Shaping a minibinder against a GHKL domain

The target is a GHKL domain-containing protein from Bacillota. Its binding site lies mostly across a set of beta strands, where tyrosines and other hydrophobic side chains sit among charged and polar ones. The binder is a helical miniprotein of 68 residues. Nothing here is measured in a lab: the structures are predictions, and each outcome is a computed estimate.

Target sequence: MRGWRHDYHTHIQTVKAYLALNQIKEANNFLQELEQDLVKVDSYVKSGNLMLDAILNSKISLADNKNIYVKCKANLPENISISDIDLCVILGNILDNAIEACEKIDENKRFIRIYISTLKNQLYISVQNSAKEELGFNEKNYITTKRGNHGLGMKRVKILVDKYEGYLNLQNEPGIFASEITIPLQ

Starting binder sequence: DHDEESFGFSKRHIKRLQKELKELKKKAPGSKEYRDVRILLIFKALNLKAFTKDKDDIKMVDKILAEL

Co-folded model of the target and the binder:
């Protein structure tokens, strides 16, 4: 989102201009429009890891533009044994798949739930997304679909999870698909 | 969104996994199957706790996680 700080300063000056001209109704209307944008920004993630925050907020913003309702709860220690780059590759690919699946269903049914935390020295990552109720998902079909010109998708996720001696699980539920990862922390 | 239906399915899944884990603990402690079911149960419990608005769900999950 290039220019957000410039837009913010401009928005403040716009409100000041309305107030200086005694245009209270127009100032309130403008503030309501900004509040609607701030509700989207209020989903801004602060997990304790700057690189994770950047990738999560980028993908959440993309999901919002596609009318996907996103809930995210992420909390990480400042220092973990998984490289930031590898973590971003894992999450980026999982979130891209979740967004793609949501785009195939009605806009009023689109949601993504993101949960990232630690418990008893394990990292838990879960991404749930709405999906077509009758679509079966299995690891074999997924890997085949993602090996084309779309890059290494879930195959790369599996490779990276295995690098850290973790566990990757893909779950089909009625109307929901879940990607679940646990990685032991050193 | 479909939170009510999703959480209903999740609670049913948790109960099934608890039963399966109890049996695996008796028959095959230390097996890959026991580990996999335990991990899946943890995921279902953590997700329900994170997103449910029902305090009874949170109490149930906290008890489950304490035993794992």
């Amino acid at each position: 989102m290039r220019g957000w700080r410039h837009d913010y300063h401009t928005h403040i000056q716009t409100v000041k201009a309305y107030l200086a001209l005694n245009q209270i109704k127009e100032a309130n209307n403008f503030l309501q429009e900004l509040e609607q944008d701030l509700v989207k920004v209020d989903s801004y993630v602060k997990s304790g890891n700057l690189m994770l925050d950047a990738i999560l907020n980028s993908k959440i913003s993309l999901a919002d533009n596609k009318n996907i309702y996103v809930k995210c709860k992420a909390n990480l220690p400042e220092n973990i044994s998984i490289s930031d780059i590898d973590l971003c590759v894992i999450l980026g690919n999982i979130l891209d798949n979740a967004i793609e699946a949501c785009e195939k269903i009605d806009e009023n049914k689109r949601f993504i739930r993101i949960y990232i935390s630690t418990l008893k020295n394990q990292l838990y990552i879960s991404v749930q997304n709405s999906a077509k109720e009758e679509l079966g998902f299995n690891e074999k079909n997924y890997i085949t679909t993602k090996r084309g010109n779309h890059g290494l998708g879930m195959k790369r996720v599996k490779i990276l999870v295995d690098k850290y001696e973790g566990y990757l699980n893909l779950q089909n539920e009625p109307g929901i698909f879940a990607s679940e990862i646990t990685i032991p922390l050193q | 969104d479909h939170d009510e239906e999703s959480f209903g399915f999740s609670k049913r899944h948790i109960k099934r996994l608890q039963k399966e884990l109890k049996e695996l603990k008796k028959k095959a402690p230390g097996s890959k199957e026991y580990r996999d079911v335990r991990i899946l149960l943890i995921f279902k419990a953590l997700n329900l706790k994170a997103f449910t608005k029902d305090k009874d769900d949170i109490k149930m999950v906290d008890k489950i996680l304490a035993e794992l």

In the starting model, the binder's first helix lies against target Phe111, Arg113 and Glu173, while its second runs from target Tyr167 past Tyr124 and Tyr115 to Lys73. Each trial makes one or two swaps in the working design, the best binder so far, and is judged against it.

Trial 1 makes I39K in the second helix. Recognition of the target is predicted to be far poorer than in the working design. Binder Ile39 packs against target Tyr167, whereas with lysine the binder cannot be placed reliably. Bringing a charge into a hydrophobic contact may be costly, though that is only an inference.

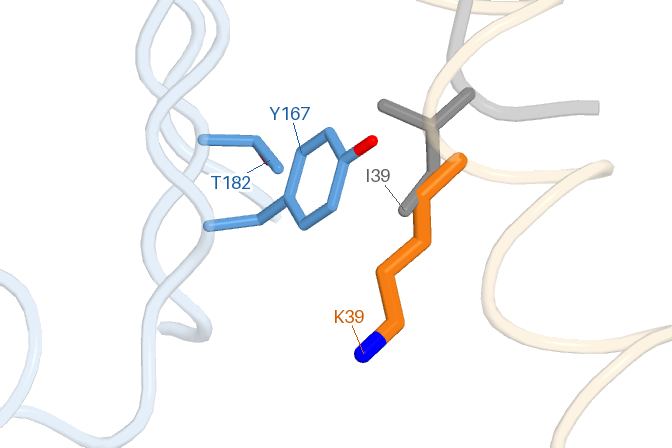
I39K near target Tyr167 and Thr182, with the variant laid onto the earlier pose, the old side chain gray, the new one orange and target residues blue. The close-ups each come from a single predicted structure, whose polar contacts are dashed; the description keeps to bonds found in a majority of the models.

Trial 2 pairs H13L in the first helix with L40N in the second. Together they leave the modelled hold on the target much looser. Binder His13 only grazes target Gln171 and Glu173, and Leu40 rests on Gln171. The variant has no trustworthy bound structure, so its contacts cannot tell us which swap matters.

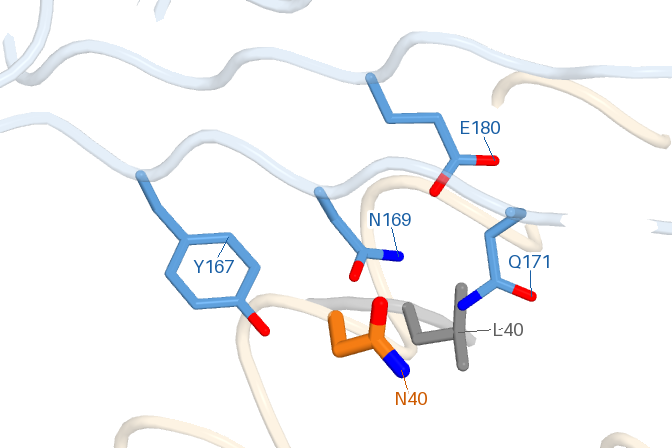
L40N near target Tyr167, Asn169, Gln171 and Glu180, with the variant laid onto the earlier pose.

Trial 3 combines L40N with N47L. Carrying these, the binder forms a predicted interaction far weaker than that of the working design. Besides shortening the side chain that meets target Gln171, the pair removes binder Asn47, whose hydrogen bond to target Ser126 a leucine side chain cannot make. Placement is again uncertain, and either change could be responsible.

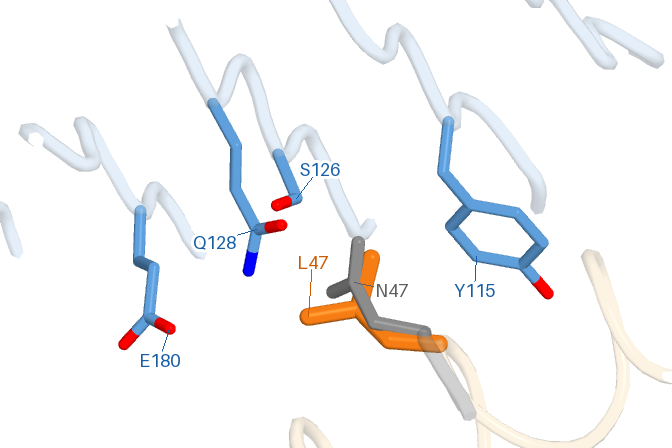
N47L with target Tyr115, Ser126, Gln128 and Glu180.

Trial 4 makes L40H and A50Y. Computed binding strength seems much lower than for the working design, and no convincing pose emerges. Binder Ala50 sits against target Tyr115, with its backbone hydrogen-bonded to target Lys73, so a tyrosine may not fit. Yet each variant replacing Leu40 has fared badly, making that position a suspect too, although it is never changed alone.

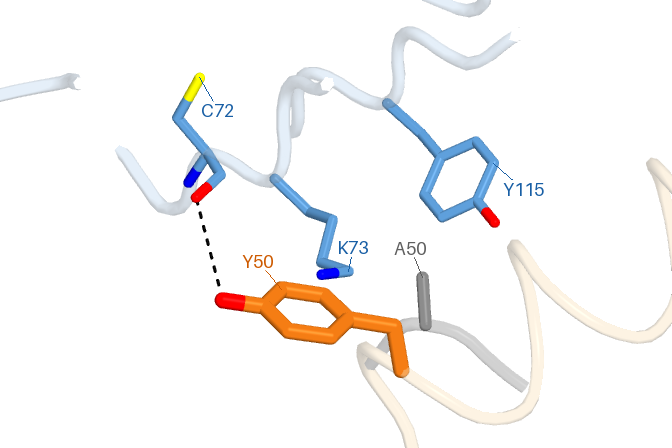
A50Y with target Cys72, Lys73 and Tyr115.

Trial 5 makes F43D and K44R in the second helix. Predicted affinity stays about the same. Binder Phe43 covers target Tyr124, Ser126, Glu180, Ile181 and Thr182; aspartate still reaches Tyr124 but brings a like charge near Glu180. Arg44 keeps the lysine's salt bridge to target Glu180 and loses the one to Glu173. The binder shifts, gaining hydrogen bonds from Asp3 to target Tyr69 and from Ser6 to target Gln128, while Ile39 and Leu40 leave their partners. These changes may offset one another.

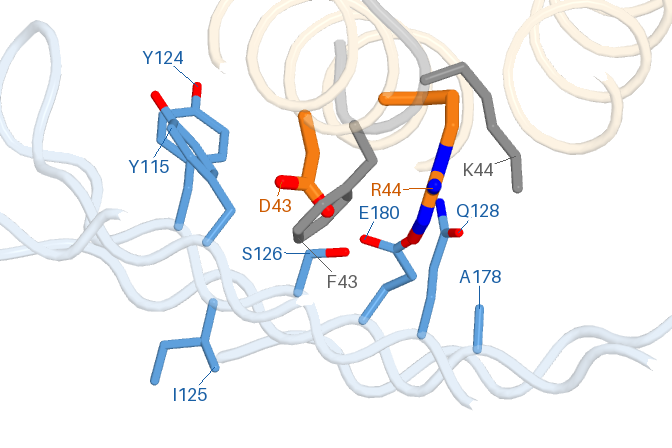
F43D and K44R with target residues including Tyr124, Ser126 and Glu180.

Trial 6 tries F43N alone. Predicted recognition is roughly equal to that of the working design. In place of the ring's broad contact, asparagine hydrogen-bonds to target Ser117 and lies against Leu119 and Tyr124. The pose moves, taking binder Phe9 from target Glu173 and Pro174 to Arg113 and Gln128. However extensive its packing looks, Phe43 appears dispensable.

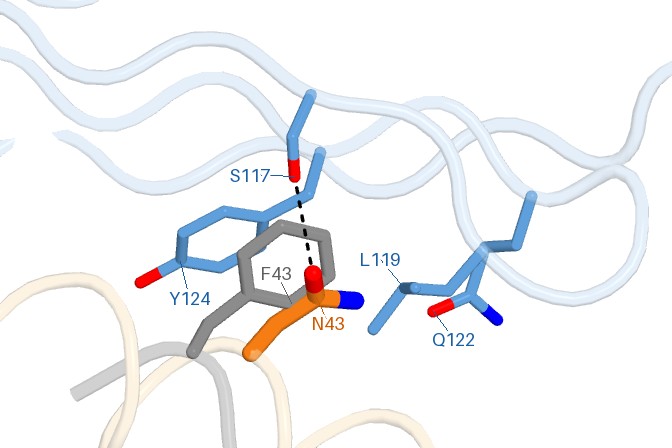
F43N with target Ser117, Leu119, Gln122 and Tyr124, the old binder laid onto the new pose.

Trial 7 makes F51Q, further along the second helix. It leaves the predicted hold far looser. Binder Phe51 nestles among target Lys71, Lys73, Arg113 and Tyr115, and with glutamine the complex has no dependable arrangement. An aromatic ring suits such a site, since lysine and arginine offer long hydrocarbon stems as well as positive charges that can favor its face. Glutamine probably replaces little of this.

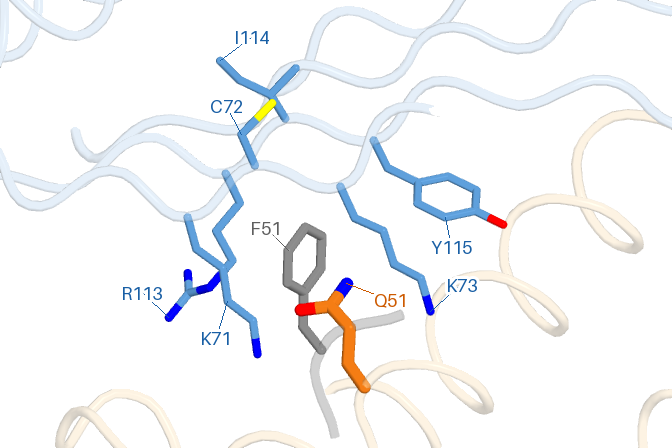
F51Q with target Lys71, Cys72, Lys73, Arg113, Ile114 and Tyr115.

Trial 8 makes S10I in the first helix. The modelled interaction is far stronger, and this variant becomes the working design. Binder Ser10 has no consistent partner, and isoleucine only brushes target Arg113 and Gln128. The binder shifts so that Asp3 hydrogen-bonds to target Tyr69, and Ser6 packs on target Phe111 and makes a backbone hydrogen bond with Gln128. Meanwhile binder Ile39 leaves target Tyr167, and Leu40 leaves Gln171. Trial 5 shows a similar rearrangement without benefit, so these contacts do not fully explain the gain. Isoleucine may help by steadying the helix or its packing.

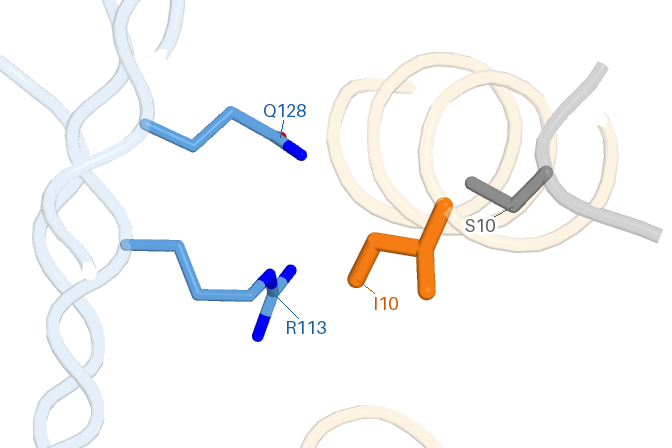
S10I with target Arg113 and Gln128.

Trial 9 makes H2N and I42F, one in each helix. Predicted binding strength seems about level with the working design. Asn2 keeps the histidine's contacts with target Tyr69 and Phe111 but not Lys109. Where Ile42 skims target Leu119, the larger phenylalanine packs against Leu119 and Lys120. The swaps may cancel or each do little, and neither is kept.

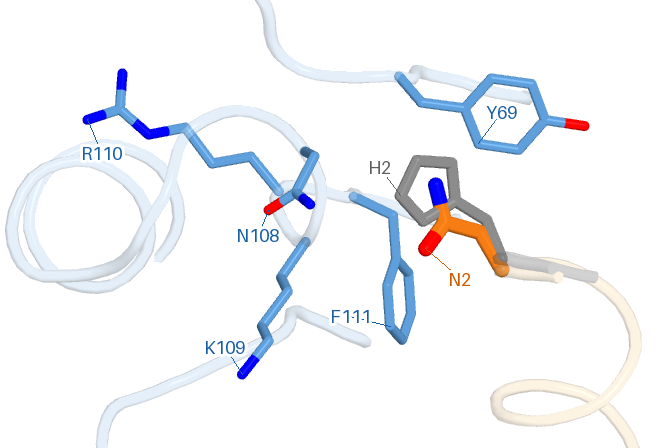
H2N with target Tyr69, Asn108, Lys109, Arg110 and Phe111.

Trial 10 makes L46M in the second helix. Predicted affinity is essentially unchanged. Binder Leu46 now only lightly touches target Tyr115 and Leu119, while the flexible methionine settles against Tyr115. Closer packing here apparently adds little, and the working design stands.

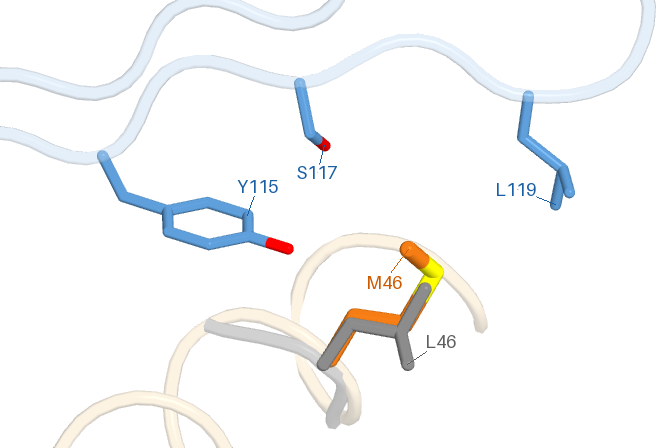
L46M with target Tyr115, Ser117 and Leu119.

Trial 11 makes F51M. Modelled recognition is poorer than in the working design. Methionine retains the ring's contacts with target Lys73, Arg113 and Tyr115 but loses Lys71 and Cys72. Elsewhere, binder Ile39 gains target Gln122, and Asp3 loses its hydrogen bond to target Tyr69. Read alongside F51Q, this suggests that a hydrophobic chain does part of the job but the broad, flat ring does it better. Phe51 stays.

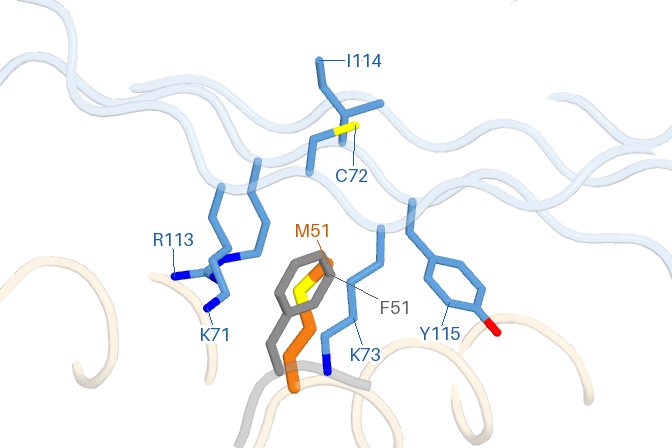
F51M with target Lys71, Cys72, Lys73, Arg113, Ile114 and Tyr115.

Trial 12 pairs H13Q with L46N. They leave the predicted hold tighter, and both enter the working design. In the shifted pose, binder His13 packs against and hydrogen-bonds to target Gln171, and glutamine's amide preserves that bond. Asn46, like the leucine, makes only slight contact with target Tyr115. Binder His2 gains a hydrogen bond to the backbone of target Asn108 and Ile39 meets target Leu119, though binder Arg38 comes near the like-charged target Lys120. The local contacts do not account for the gain, and neither swap can be credited alone.

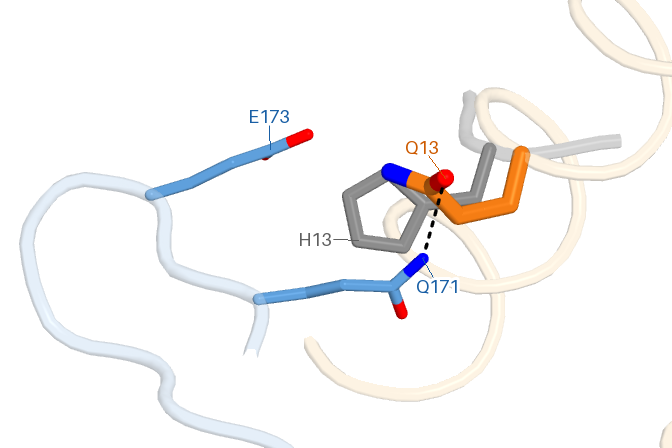
H13Q with target Gln171 and Glu173.

Trial 13 makes D36R and F43G in the second helix. Carrying both, the binder forms a stronger predicted interaction and becomes the working design. Binder Asp36 scarcely reaches target Tyr167, whereas the longer arginine lies against it. Glycine gives up the ring's packing on target Thr118, Leu119, Gln122 and Tyr124, leaving only faint contacts. Binder Ile39 now reaches target Thr182 and Leu40 meets target Tyr167 and Asn169, although Ala50 loses its packing on target Lys73. Removing the ring may let the helix settle closer, or arginine may draw it in; the pair cannot separate these ideas.

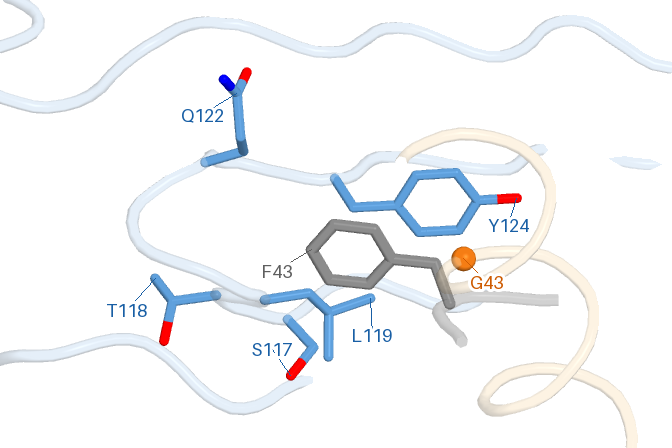
F43G with target Ser117, Thr118, Leu119, Gln122 and Tyr124.

Trial 14 makes E5V in the first helix. Computed binding strength seems level with the working design. Binder Glu5 sits at the fringe of target Phe111, Gly175 and Ile176, and valine packs against Phe111. The added hydrophobic contact brings no clear benefit, so the swap is not kept.

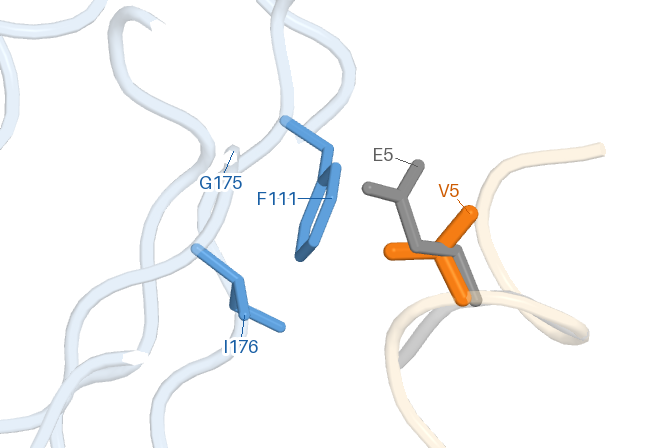
E5V with target Phe111, Gly175 and Ile176.

Trial 15 makes E5M. Predicted affinity goes down sharply. Methionine finds no lasting partner, binder His2 loses target Lys109 and Phe111, and Asp3 loses its hydrogen bond to target Tyr69. Since valine is tolerated, losing the negative charge is unlikely to be the cause. The start of the helix seems to come unseated, for reasons the contacts leave open.

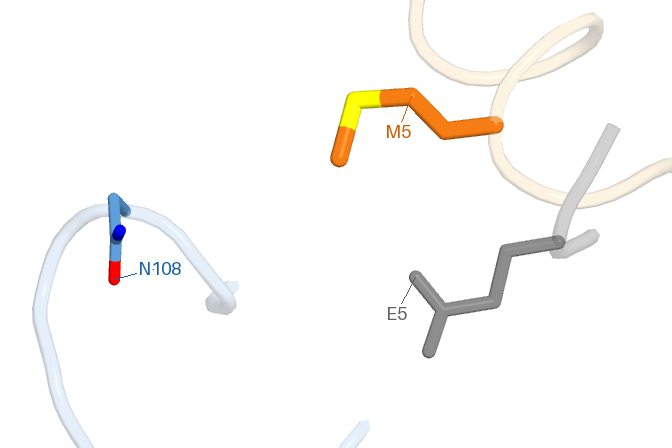
E5M with target Asn108, the old binder laid onto the new pose.

The best design overall is that of trial 13, carrying S10I, H13Q, D36R, F43G and L46N. It is predicted to bind far better than the starting design, with a confidently modelled interface.

Final binder sequence: DHDEESFGFIKRQIKRLQKELKELKKKAPGSKEYRRVRILLIGKANNLKAFTKDKDDIKMVDKILAEL

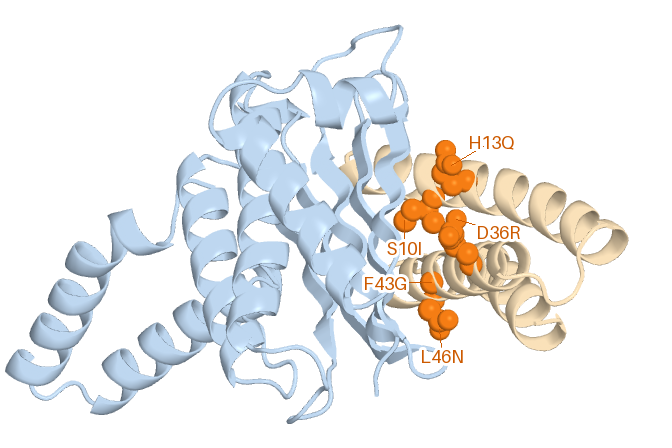
The whole final complex, with the target pale blue, the binder pale orange and side chains that differ from the start as orange spheres.

The predictions favor a binder with phenylalanine at position 51, among target Lys71, Lys73, Arg113 and Tyr115, and isoleucine at 10, near target Arg113 and Gln128. They favor keeping hydrophobic Ile39 and, on the evidence of paired swaps only, Leu40, Asn47 for its hydrogen bond to target Ser126, and a small Ala50. Also from pairs, they support glutamine at 13 to bond with target Gln171 together with asparagine at 46, and arginine at 36 against target Tyr167 together with glycine at 43.

In the final model, binder Asp3, Arg12 and Lys44 form salt bridges with target Arg113, Glu173 and Glu180 respectively, Ser6 hydrogen-bonds to target Arg113 and Gln128, and Phe9 packs around target Ile176 and Ala178, though none is tested alone. Position 43 needs no large side chain, and extra hydrophobic contact at 5, 42 or 46 brings no predicted gain. The changes to avoid are lysine at 39, methionine at 5, and glutamine or methionine in place of the ring at 51.